Designing a minibinder for a helix-turn-helix regulator

A surface of strands, loops and helix that mixes oily, polar and charged groups poses a chemical problem: covering hydrocarbon is favorable, but stripping water from polar atoms has a cost. Here that surface belongs to a helix-turn-helix transcriptional regulator from Halomonadaceae, and the binder has 86 residues. Nothing was measured, and all structures and outcomes come from computational prediction.

Target sequence: MSENERVEEQATVRLMRWPEVEEITGLSRSTLANMAANGRFPEPVQVSAHITAFLSTEVAAWFQELKARRVHYQGAGTWKRHGTSAQQSATPI

Starting binder: SPSEGLSPEERVERVIRIGPEDLPQLIAILEKAGLSSEADVVPLARSHVEIVMEELDVTDPADRERLRTFSVDFALRVMRARAAAA

Each step mutates the best design so far, called the parent sequence. Mutations always refer to the binder, which begins with no reliable placement on the target.

What happens when L26K/L44Q makes a leucine in each of the first two helices polar? Predicted affinity falls. Neither version docks convincingly, so contacts cannot explain the difference.

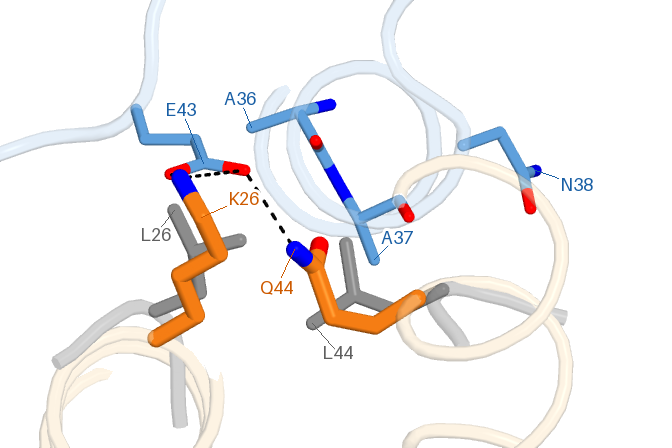
L26K/L44Q, with old side chains in gray, new ones in orange, and target Ala36, Ala37, Asn38 and Glu43 in blue. In every panel, a dashed line is a polar contact in that particular model; the text counts only contacts that most of the models share.

How does I51H, in the second helix, fare? It is inferior by the score. A polar ring replaces branched hydrocarbon, but there is still no dependable interface to interpret.

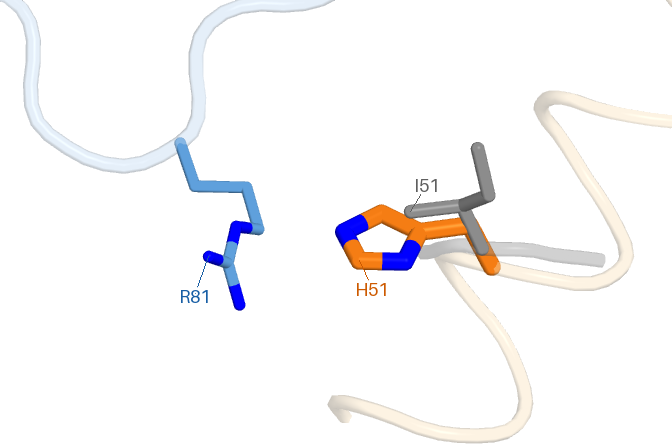
I51H with target Arg81.

What does D22Y/L30I do in the first helix? It is predicted to boost binding greatly, and becomes the parent sequence. The binder now has a defined placement, with its Tyr22 against target Ser48, while its Ile30 makes no consistent contact. That points to the aromatic ring as a contributor, although the two mutations are not tested separately.

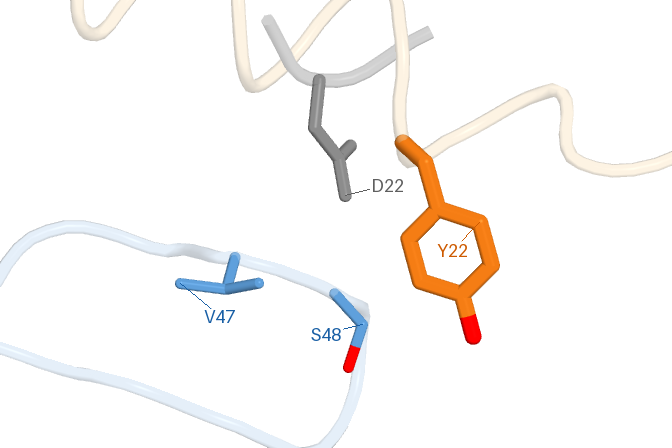
D22Y with target Val47 and Ser48.

What about another first-helix tyrosine, I29Y? Predicted affinity decreases sharply. Binder Ile29 rests against target Leu15 and Val45, and with tyrosine the docking becomes uncertain. The rigid ring may fit this spot poorly.

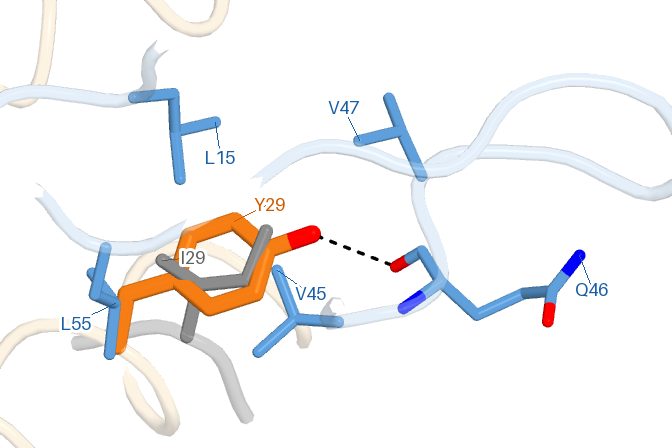
I29Y with target Leu15, Val45 and Leu55.

Suppose that position takes a small amide, in I29N/H48M? Predicted affinity is lower. Binder Asn29 keeps target Val45 and hydrogen-bonds to the backbone of target Gln46, but gives up Leu15. In the second helix, Met48 covers target Leu15 and Val47 as histidine does. Binder Tyr22 also leaves target Ser48, so lost packing may outweigh the new bond.

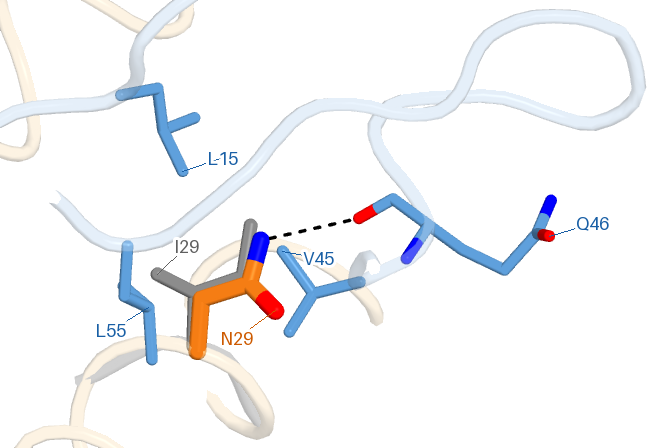
I29N with target Leu15, Val45 and Gln46.

How does the second helix respond to L44K/I51F? The pair is predicted to diminish binding severely. In the parent sequence, Leu44 touches target Val13, Arg14 and Leu15 and shares a backbone hydrogen bond with Val13, while binder Ile51 nestles among target Leu15, Arg17, Val47 and Ile51. The variant has no reliable placement, perhaps because of the added charge, the added bulk or both.

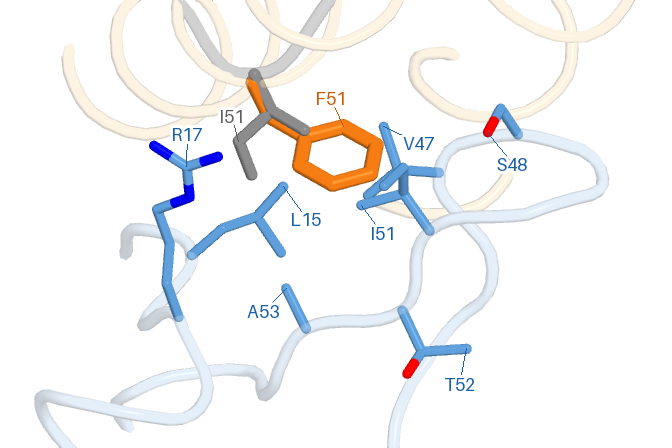
I51F with target Leu15, Arg17, Val47 and Ile51.

What if Y22F removes just a hydroxyl? Predicted affinity decreases. Binder Tyr22 lies against target Ser48, whereas phenylalanine finds no lasting contact. The hydroxyl plausibly helps the ring settle beside this polar residue.

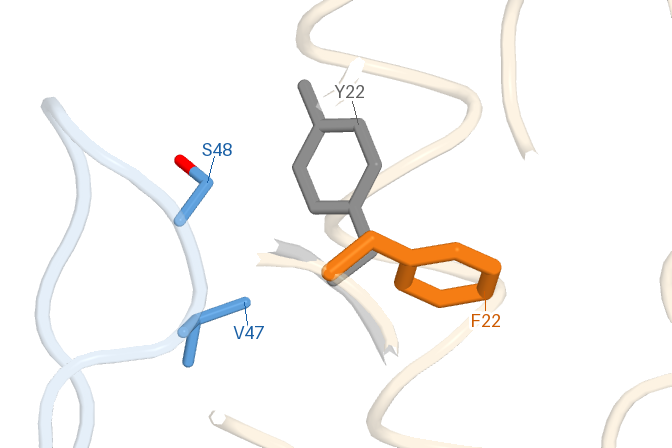
Y22F with target Val47 and Ser48.

Where does Q25I, which makes the first helix oilier, lead? It is far inferior by the score. Binder Gln25 lies along target Gln46 and Val47, while isoleucine touches Val47 and Ser48. Losing Gln46 may matter, even though binder His48 gains a hydrogen bond to the backbone of target Val47.

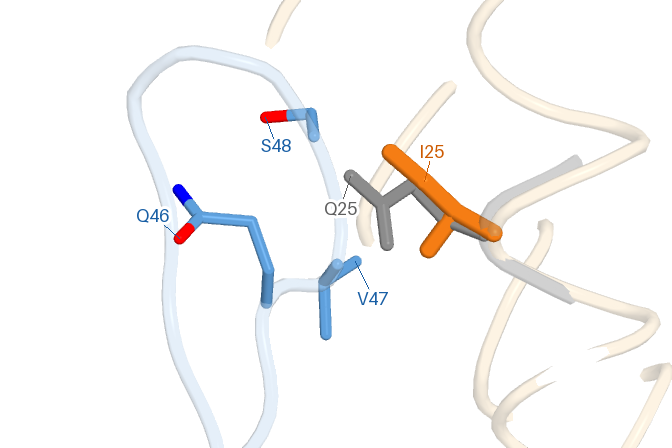
Q25I with target Gln46, Val47 and Ser48.

And Q25V/E54I, which adds hydrocarbon to both helices? Predicted affinity falls steeply. Binder Val25 reaches only target Val47, and binder Ile54 merely leans on target Arg17, where glutamate forms a salt bridge. Binder Ala33 also loses target Leu55. Either missing polar side chain could account for the drop.

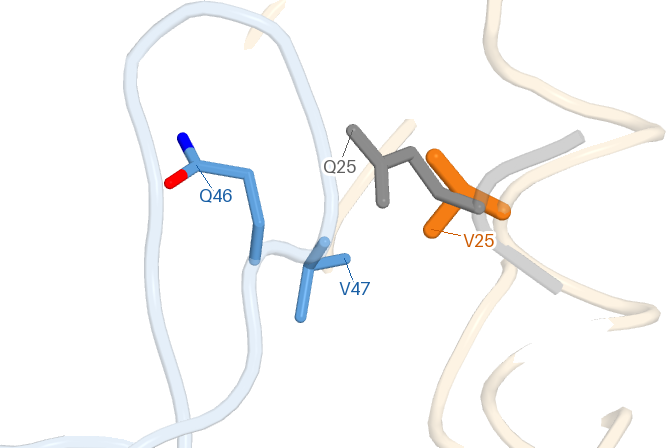
Q25V with target Gln46 and Val47.

What do two tryptophans, S47W/E54W, bring to the second helix? Predicted affinity is much lower. Binder Ser47 fits against target Arg14 and Leu15 and hydrogen-bonds to the Leu15 backbone. The variant lacks both that hydroxyl and the acid that pairs with target Arg17, and it no longer docks clearly. Crowding may add to those losses.

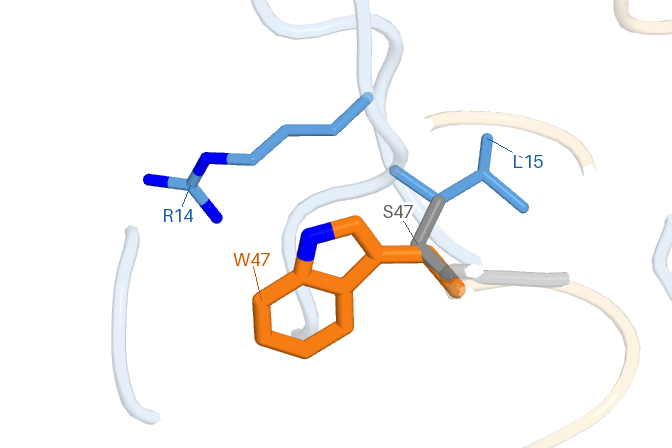
S47W with target Arg14 and Leu15.

What comes of I51L, which keeps the same atoms but moves the branch point? Predicted affinity decreases markedly. Leucine still meets target Leu15, Arg17 and Val47, but misses target Ile51, which the binder's isoleucine reaches. Binder His48 gains a hydrogen bond to the backbone of target Val47, apparently without making up the loss. Shape seems to matter here as well as oiliness.

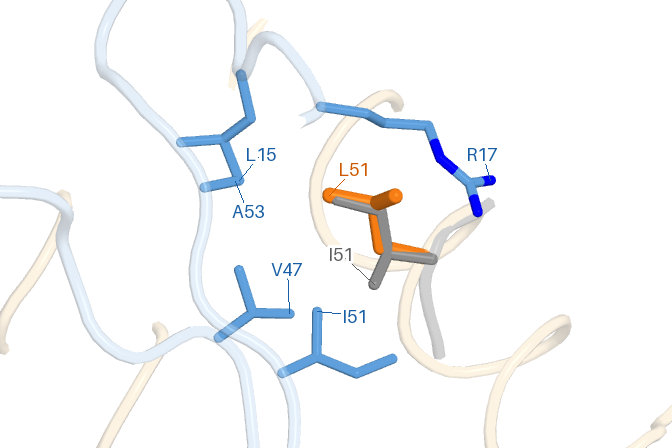
I51L with target Leu15, Arg17, Val47 and Ile51.

How does a loop mutation, L35E, turn out? It is predicted to diminish binding strongly. Binder Leu35 touches target Val13, and with glutamate the placement becomes unreliable. A likely reason is that valine offers a carboxylate nothing in exchange for its water.

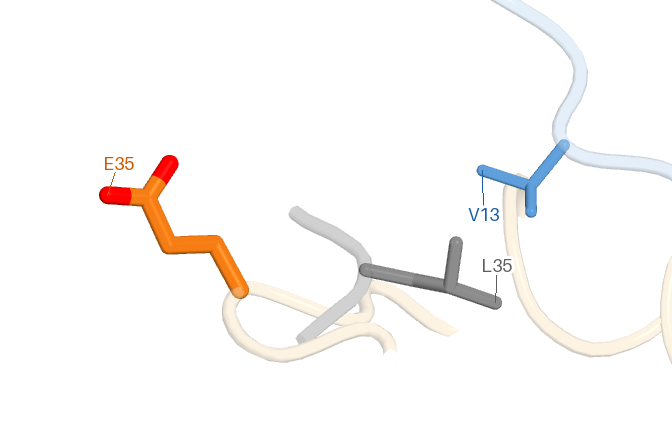
L35E with target Val13.

What follows from I30L/P43S, which restores the starting leucine and replaces a second-helix proline? Predicted affinity rises, and both mutations carry forward. Binder Pro43 rests on target Thr12, whereas serine hydrogen-bonds to the backbone of target Val13. Binder Asp40 now meets that valine too, and binder His48 bonds to the backbone of target Val47. Neither residue at position 30 holds a contact at this stage, so serine is the likelier cause, though it is not isolated.

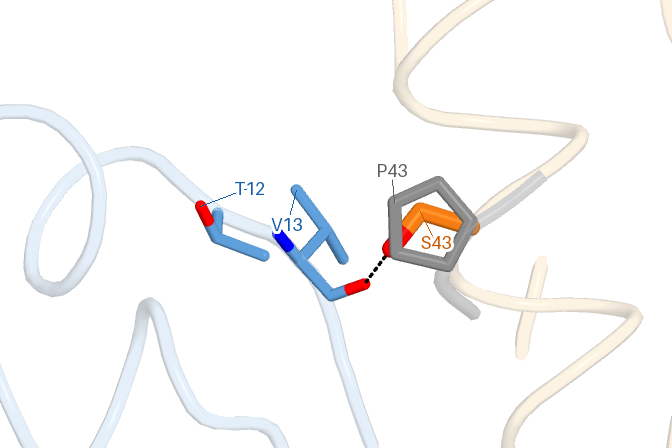
P43S with target Thr12 and Val13.

What does a positive charge do, through I29K? Predicted affinity increases, making this the parent sequence. Where isoleucine touches target Leu15 and Val45, lysine lies on target Val45 and Leu55 and forms a salt bridge with Glu58. Its flexible hydrocarbon stem and charged tip seem suited to an oily patch bordered by an acid.

The binder also shifts. Its Ile18 reaches target Ser48 and its Tyr22 gains target Gln46 and Val47, while its Gln25 leaves Val47 and its Lys32 leaves Val45 and Leu55.

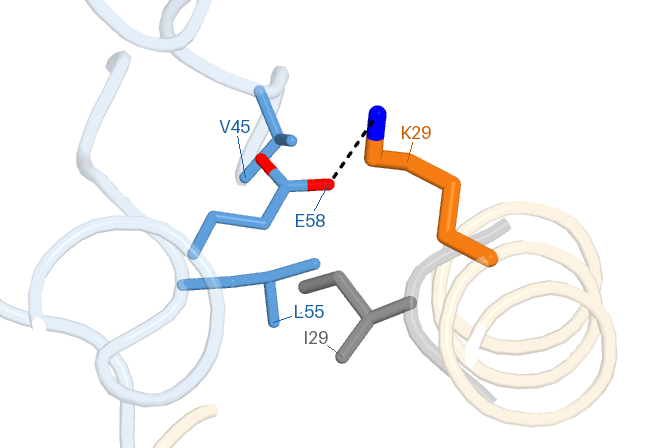
I29K with target Val45, Leu55 and Glu58.

What if E55R reverses a charge in the second helix? Predicted affinity is about level, and the parent sequence stays. Binder Glu55 hydrogen-bonds to target Ser48 and touches target Ile51. Arginine keeps only the latter contact, suggesting that this hydrogen bond contributes little.

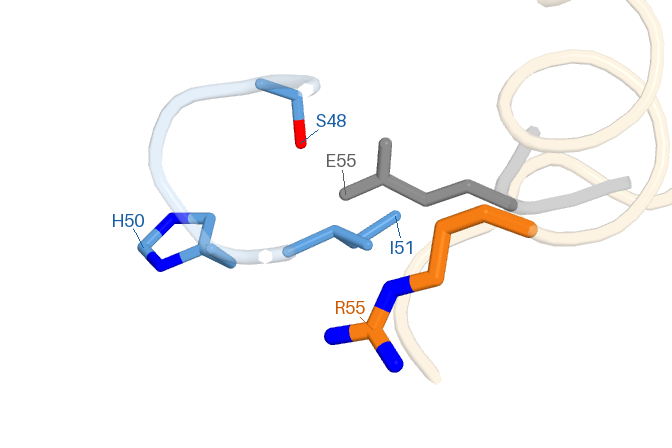
E55R with target Ser48, His50 and Ile51.

How do two arginines, K29R/E55R, compare? Predicted affinity is essentially unchanged, so neither is kept. Binder Arg29 preserves lysine's contacts with target Val45, Leu55 and Glu58 and adds a hydrogen bond to the backbone of target Glu43. Binder Leu30 gains target Leu55, while binder Arg55 again lacks the bond to target Ser48. The extra contacts bring no clear benefit, and either long, basic side chain appears to serve at position 29.

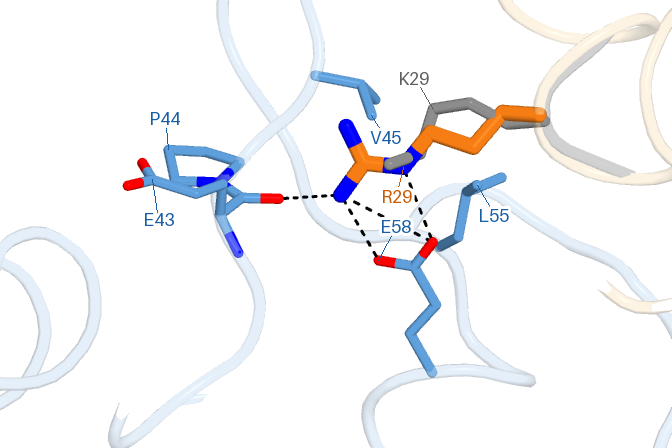
K29R with target Glu43, Val45, Leu55 and Glu58.

The best design carries D22Y/I29K/P43S, with position 30 back at leucine. It is far superior to the start by the score, and its interface is predicted with confidence.

Final binder: SPSEGLSPEERVERVIRIGPEYLPQLIAKLEKAGLSSEADVVSLARSHVEIVMEELDVTDPADRERLRTFSVDFALRVMRARAAAA

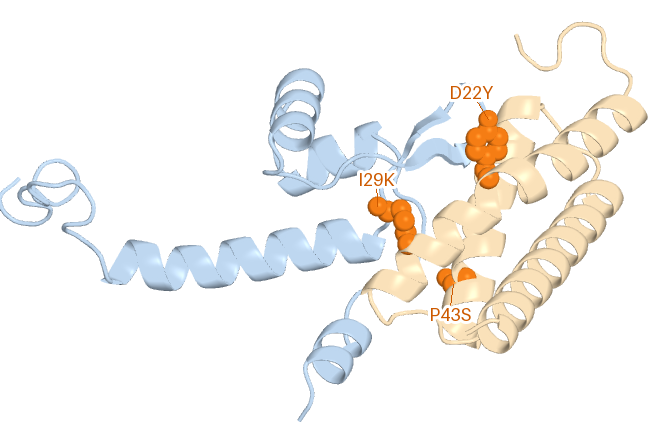
The final complex, with the target in pale blue, the binder in pale orange, and side chains that differ from the start as orange spheres.

What, then, does this target want from a binder? The predictions favor two helices that cover target Val13, Leu15, Val45 and Val47 while supplying partners for nearby polar groups. On the first helix, they favor tyrosine at 22, which in the final complex also hydrogen-bonds to the backbone of target Ala49, glutamine at 25, and a long, basic side chain at 29 to reach target Glu58. On the second, they favor serines at 43 and 47 against the target backbone, and isoleucine specifically at 51. Binder Leu26, Leu44 and His48 cover target Leu15, and binder Glu54 pairs with target Arg17, although these residues and the serines are only ever changed alongside another mutation. Position 55 accepts either charge.

The predictions disfavor an aromatic ring at 29, branched hydrocarbon at 25, an acid in place of the loop leucine at 35, and even leucine at 51. The paired mutations also suggest avoiding a positive charge at 44 and large rings at 47, 51 and 54.